# Nanobody replacements against a cupin type-2 domain-containing protein

The site on this cupin type-2 domain-containing protein poses a mixed chemical problem. Acidic side chains and a few lysines lie among aromatic and aliphatic groups, so a binder must cover nonpolar surface without leaving charges or backbone groups unpartnered.

Target sequence: MVKNLFSAIPAKLEQEAFNSLLEHNAVKIERIVSEGHTSPESGWYDQDLHEWVLIIQGEGHLEFEDGRIEKMKAGDHLNIPARVKHKVCWTDPNQKTIWLAVFYQD

Starting nanobody: QVQLVESGGGLVQAGGSLRLSCAASGFTVYLNAVYWYRQAPGKEREWVAAILGVRNAPEYADSVKGRFTISRDNAKNTVYLQMNSLKPEDTAVYYCYVNVNDEYWGQGTQVTVSA

Structure prediction before any mutation:
Amino acid sequence: MVKNLFSAIPAKLEQEAFNSLLEHNAVKIERIVSEGHTSPESGWYDQDLHEWVLIIQGEGHLEFEDGRIEKMKAGDHLNIPARVKHKVCWTDPNQKTIWLAVFYQD
Amino acid sequence: QVQLVESGGGLVQAGGSLRLSCAASGFTVYLNAVYWYRQAPGKEREWVAAILGVRNAPEYADSVKGRFTISRDNAKNTVYLQMNSLKPEDTAVYYCYVNVNDEYWGQGTQVTVSA
């Protein structure tokens, strides 16, 4: 069945919505929907898998442990190697930001 | 098929503790965000906590921070909610939830906190 990344988004988002789109031994694909949220609540994400992330719509900022901030808008993408600490430090509160994340391993 | 089965609810006095379990099948809790929600009588269902799969990060609603701890056992494919310092306002049916190609809810487990 064909599905659409812009559908089935809750009107109220108390926290970012994380939706698995594909799960396979070598790769996982996930939709993330933000609206003014930051994450994680404290500290940093520190993941065993590499993450390639794309913004489909909206705007979000990623902060890295070394202080680098990557400001991303629709069409922008970035690869985050495994174990590289990062966080979402800002997302646009005036619209839904839709991220597509691809997790993969060596 | 994706299934979520909650257990561990019950009656407890204020200040007490309970540990809820969400046994999952049809997906892995290591790779997928798993959420706890609750619904008190006459109220809308509200988010309580989440553990974010690959990101391995716990998240909590403000009303439960410092009192509840979410964790998982990947070998048992089970997510837990440790509820400490329970208050009467924590009384609700607790549901686990996942979105793996579609939304899935457990049937819920009742938690009742008496004054």

All structures and binding effects here are computed predictions, with no laboratory measurement behind them. Numbering runs sequentially along each chain and follows no antibody scheme. Each round alters the incumbent, the best nanobody so far.

1. The binder takes Thr28 to His and Tyr35 to Trp in CDR1, and Val100 to Leu in CDR3. On the target, Thr28 hydrogen-bonds to Glu23, Tyr35 bonds to the Phe18 backbone, and Val100 rests against Ser20. Relative to the incumbent, the set makes a far poorer predicted binder. No reliable pose emerges and no single replacement can be blamed. The starting design stays.

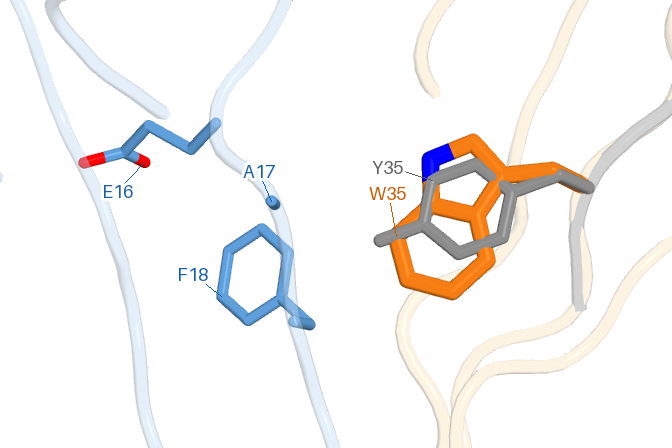
Tyr35 to Trp, overlaid on the earlier pose, with the old side chain gray, the new one orange, and target Glu16, Ala17 and Phe18 blue. In every panel, a dashed line is a polar contact in that particular model; the text goes by what most predictions agree on, which may be fewer bonds.

2. Leu31 to Asn changes a CDR1 residue that lies against target Glu23 and bonds through its backbone to target Lys28. The predicted effect on binding is about neutral. Asparagine keeps both contacts and adds a hydrogen bond to Glu23, which may only repay the cost of shedding water. Leu31 stays.

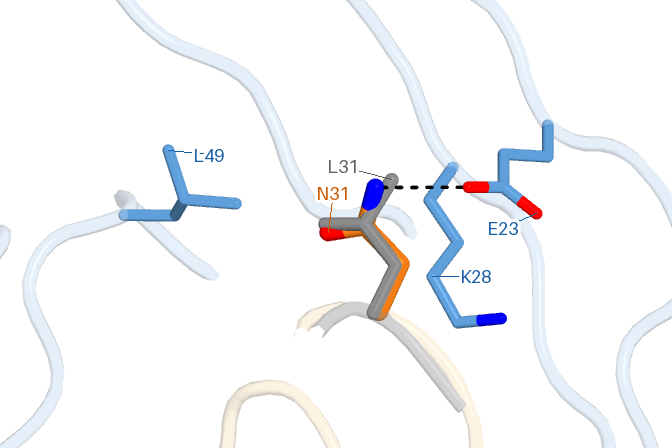
Leu31 to Asn, with target Glu23, Lys28 and Leu49.

3. Val54 to Asn alters a CDR2 contact with target Leu49 and Phe103. Against the target, it makes for an essentially unchanged binder in the model. Asparagine still touches both and hydrogen-bonds to target Lys28, but binder Asn32 loses its bond to that lysine, suggesting an even trade. Val54 stays.

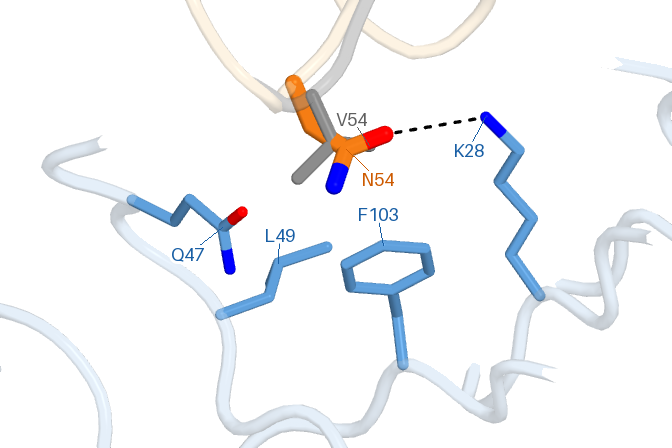
Val54 to Asn, with target Lys28, Leu49 and Phe103.

4. Val100 to Tyr enlarges the side chain beside target Ser20. Carrying it, the nanobody is improved in predicted binding and becomes the incumbent. Tyrosine reaches target Glu23 as well as Ser20, while binder Glu59 and Lys65 gain packing against target Pro40 and Glu41. The wider coverage probably outweighs the loss of binder Thr28's bond to Glu23.

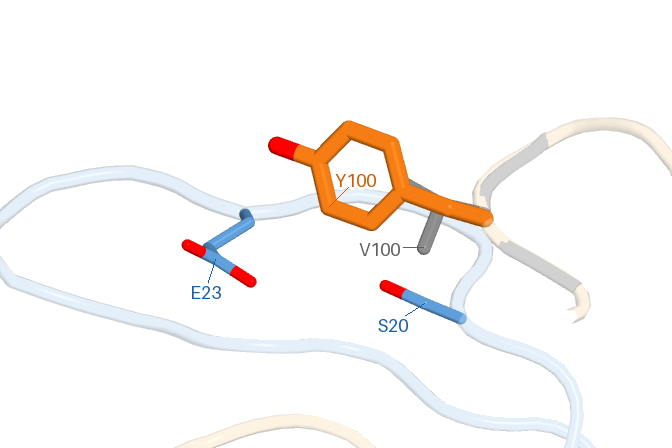
Val100 to Tyr, with target Ser20 and Glu23.

5. Here Asn101 to Leu is examined in CDR3. The asparagine pairs backbone to backbone with target Ser20 and bonds to target Lys3 through both backbone and side chain. Modelled binding is enhanced, and Leu101 is carried forward. It keeps the backbone bonds and settles against target Leu21, a nonpolar contact apparently worth more than the lost side-chain bond.

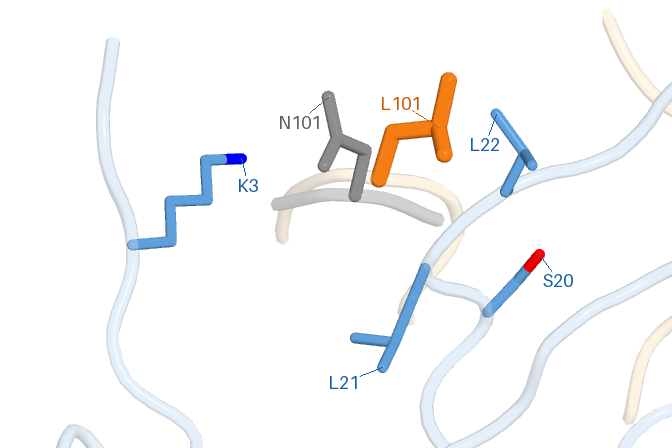
Asn101 to Leu, with target Lys3, Ser20 and Leu21.

6. Leu31 to Asp replaces the leucine lying against target Glu23. It is expected to lower affinity sharply and is dropped. The backbone bond to target Lys28 survives, but binder Asn32 loses its bond to target Ser20, and the new carboxylate sits close to Glu23. Since the similarly sized asparagine is tolerated, charge repulsion is the likely cause.

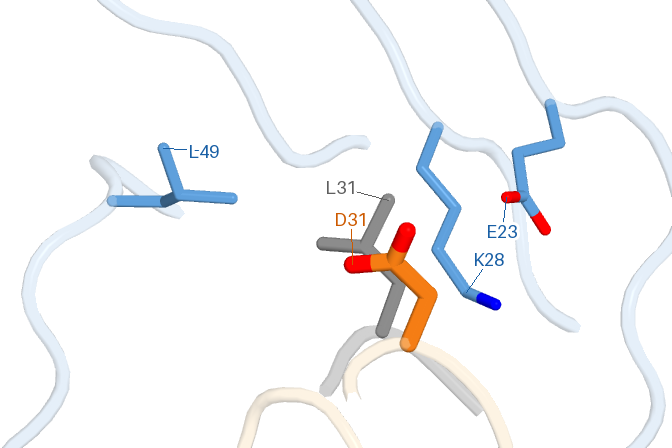
Leu31 to Asp, with target Glu23, Lys28 and Leu49.

7. Tyr30 to Arg, Ala57 to Lys and Leu101 to Phe change side chains that meet target Asp48, Tyr45 and Leu21, respectively. Together they make a much poorer predicted binder than the incumbent, which stays. Arg30 forms a salt bridge with Asp48, and Lys57 adds contacts with target Pro40 and Ser42. Phe101 spreads across target Ser20 through Glu23 but loses both backbone bonds, and binder Tyr35 and Glu59 also lose contacts. Those losses may outweigh the gains, though no replacement is isolated.

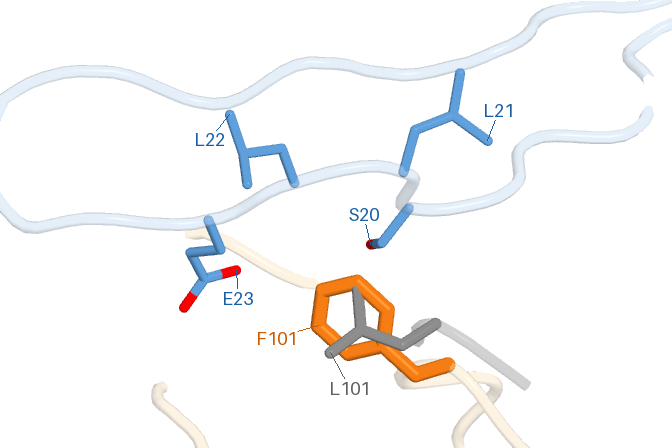
Leu101 to Phe, with target Ser20, Leu21, Leu22 and Glu23.

8. Tyr30 to Pro, Leu31 to Ile and Val54 to Thr affect contacts with target Asp48, with Glu23 and Lys28, and with Leu49 and Phe103, in that order. They make for a far worse computed binder and are discarded. The model finds no dependable pose. Proline and beta branching might distort CDR1, but this is conjecture.

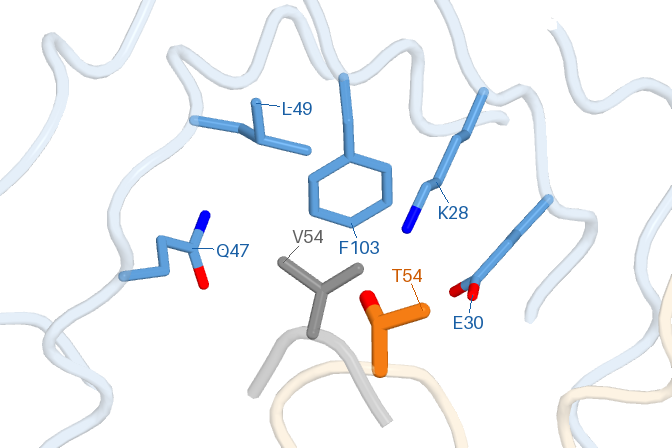
Val54 to Thr, with target Lys28, Leu49 and Phe103.

9. Tyr30 to Leu replaces the CDR1 residue that hydrogen-bonds to target Asp48. The computed effect on binding is roughly neutral. Leucine finds no lasting partner, and a few contacts shift elsewhere, so the Asp48 bond appears dispensable. The incumbent keeps Tyr30.

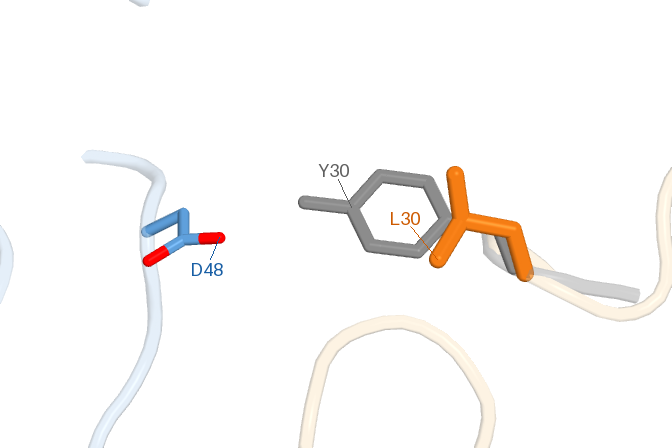
Tyr30 to Leu, with target Asp48.

10. Leu52 to Arg, Tyr100 to Asp and Leu101 to Asp come together. Leu52, in CDR2, lies against target Phe18 and Tyr45, while the other two cover target Glu23 and Leu21. Carrying these, the nanobody is severely impaired in predicted binding, and the incumbent stands. No trustworthy pose results. Placing three charges at packing positions, two of them acids facing an acidic target, is a plausible cause.

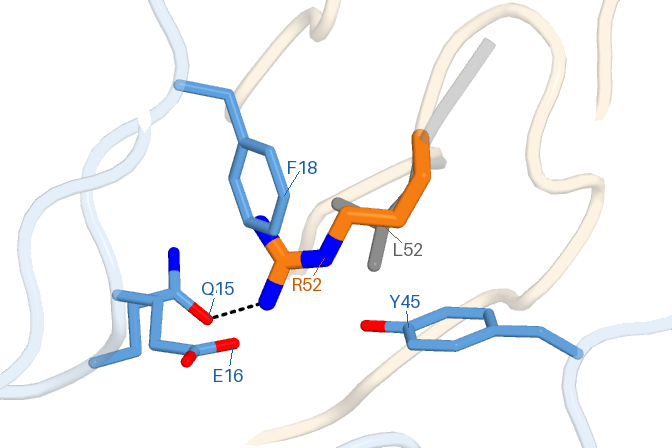
Leu52 to Arg, with target Gln15, Glu16, Phe18 and Tyr45.

11. Here Asn32 to Ile is examined, at a CDR1 residue that hydrogen-bonds to target Ser20, Glu23 and Lys28. Predicted binding is greatly diminished, and Asn32 stays. The variant cannot be placed with confidence. An amide both donates and accepts hydrogen bonds, whereas isoleucine's side chain does neither, which probably strands these polar partners.

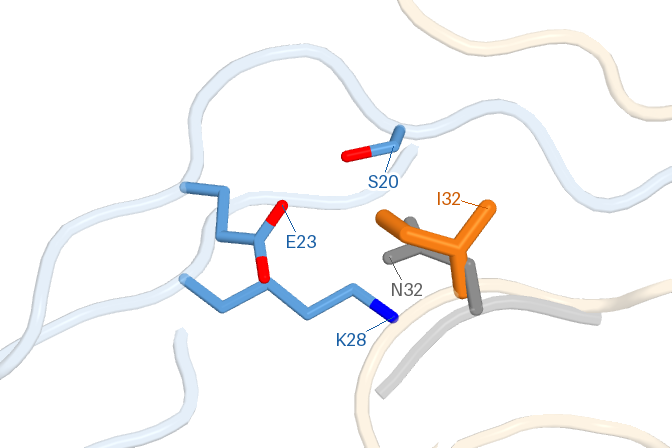
Asn32 to Ile, with target Ser20, Glu23 and Lys28.

12. Val54 to Leu lengthens the side chain touching target Leu49 and Phe103. It is expected to leave affinity about intact and is not adopted. Leucine keeps both contacts and reaches target Lys28. Binder Arg55 and Glu59 also gain packing, while Asn32 loses its bond to target Ser20, so the changes may cancel.

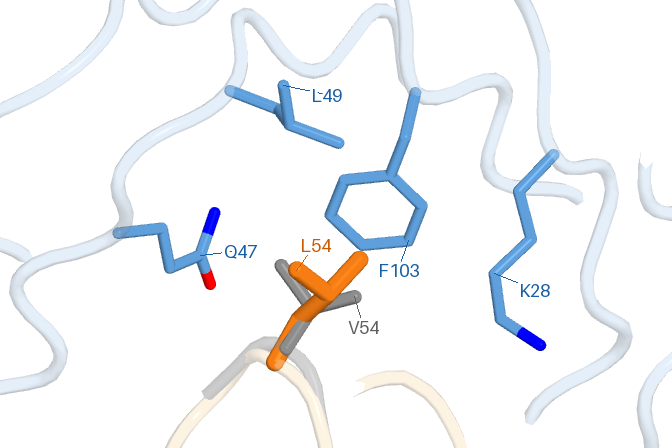
Val54 to Leu, with target Lys28, Leu49 and Phe103.

13. Leu101 to Phe now comes alone, at the residue touching target Leu21 and bonding to target Lys3 and Ser20. Relative to the incumbent, it makes a poorer predicted binder, so Leu101 stays. The ring covers target Ser20 through Glu23, and binder Tyr100 gains a bond to Glu23, but the backbone pairing with Ser20 disappears. The extra bulk probably pushes the backbone out of position.

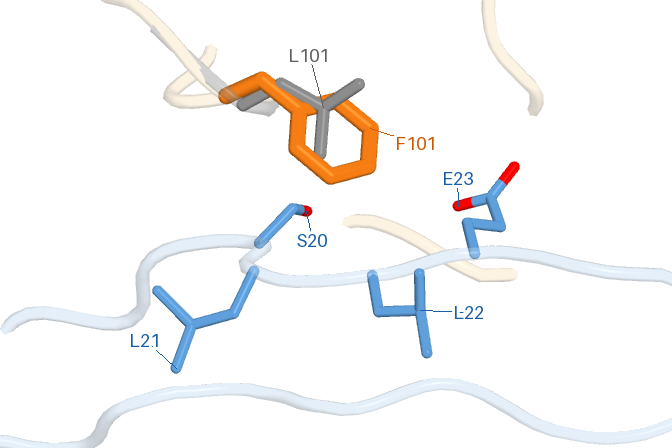
Leu101 to Phe, with target Ser20, Leu21, Leu22 and Glu23.

14. Tyr30 to Phe and Leu31 to Phe, at the contacts with target Asp48 and Glu23, accompany Asn99 to Leu, in CDR3 beside target Asn19 and Ser20. They make for a far worse modelled binder and are dropped. Phe30 has no stable contact, while Phe31 and Leu99 add packing against target Lys28 and Phe18. Binder Asn32 and Leu101 lose their bonds to target Lys28 and Lys3. Crowding may disturb the polar network, but the individual contributions are unresolved.

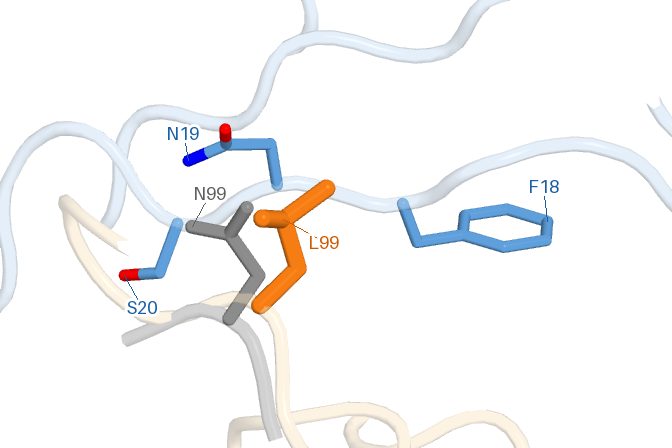
Asn99 to Leu, with target Phe18, Asn19 and Ser20.

15. Thr28 to Asn, Val54 to Ile and Pro58 to Asn come together. Thr28 and Pro58 only graze target Glu23 and Glu41, and Val54 meets target Leu49 and Phe103. With all three, the nanobody is improved in predicted binding and becomes the incumbent. Neither asparagine holds a contact, and Ile54 keeps valine's partners. Binder Arg55 gains target Ile32, while Leu31 loses its backbone bond to target Lys28. CDR2 may fit more snugly, but the contacts do not show which replacement helps.

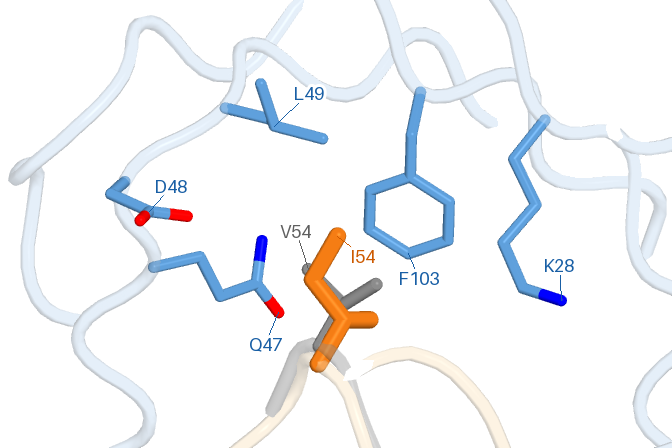
Val54 to Ile, with target Lys28, Leu49 and Phe103.

16. Here Tyr100 to Asn is examined, at the ring resting on target Glu23. Computed binding is greatly diminished, and Tyr100 stays. Asparagine touches target Ser20 instead, and target Lys28 loses its bond to binder Asn32 while gaining contacts with Leu31 and Ile54. Like valine, asparagine seems too short to cover Glu23.

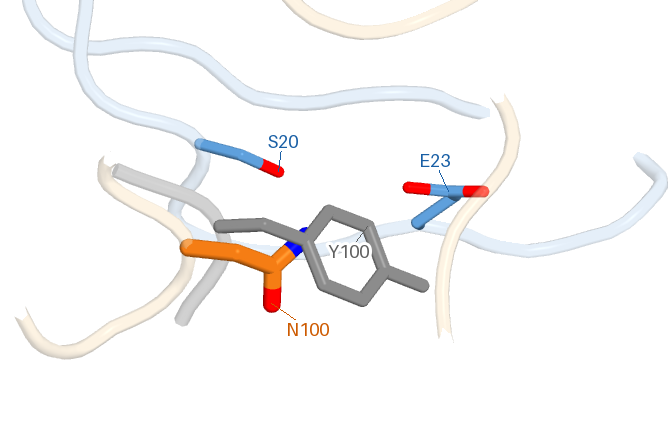
Tyr100 to Asn, with target Ser20 and Glu23.

17. Asn32 to Tyr replaces the amide bonded to target Ser20, Glu23 and Lys28. It is expected to lower affinity steeply and is rejected. No credible pose is found. Despite its hydroxyl, tyrosine is probably too large to reproduce that compact network.

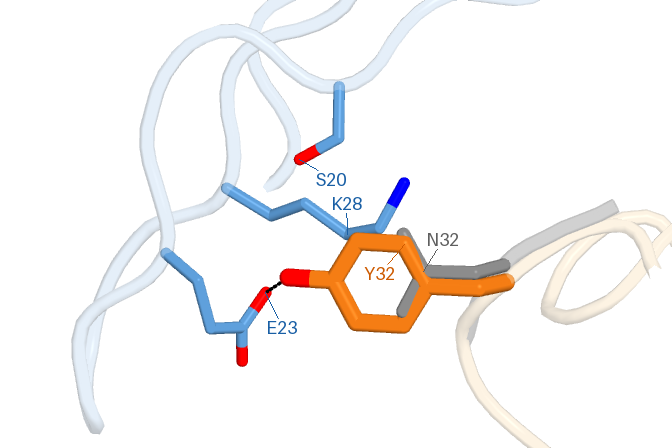
Asn32 to Tyr, with target Ser20, Glu23 and Lys28.

The best design is that of round 15, carrying Thr28 to Asn, Val54 to Ile, Pro58 to Asn, Val100 to Tyr and Asn101 to Leu. It is predicted to bind far better than the start, with a confidently modelled interface.

Final nanobody: QVQLVESGGGLVQAGGSLRLSCAASGFNVYLNAVYWYRQAPGKEREWVAAILGIRNANEYADSVKGRFTISRDNAKNTVYLQMNSLKPEDTAVYYCYVNYLDEYWGQGTQVTVSA

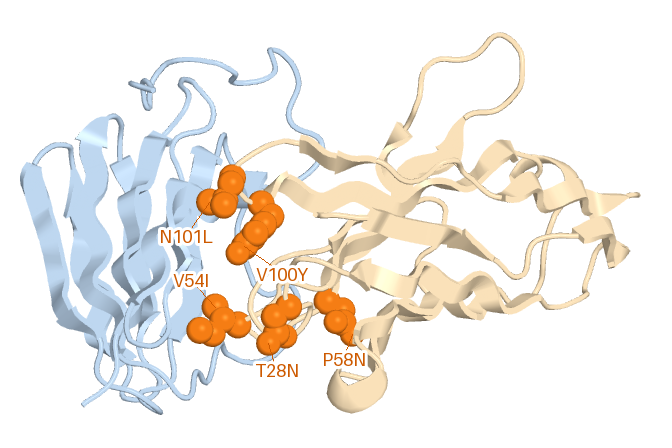
The final complex, with the target pale blue, the binder pale orange, and side chains that differ from the start as orange spheres.

The predictions favor a binder that holds the target strand from Ser20 to Glu23 with a small amide at position 32, a tyrosine ring at 100, and a leucine at 101 that reaches target Leu21 while preserving backbone pairing. In CDR2, Leu52 and Ile54 cover nonpolar surface, though position 54 tolerates several side chains. Binder Arg55 forms salt bridges with target Glu30 and Glu51, and Tyr35 bonds to the target backbone, but neither is tested alone. Position 30 accepts leucine, and 31 accepts asparagine. The predictions disfavor an acid at 31, a nonpolar or bulky residue at 32, a short side chain at 100, and added bulk at 101 that costs a backbone hydrogen bond.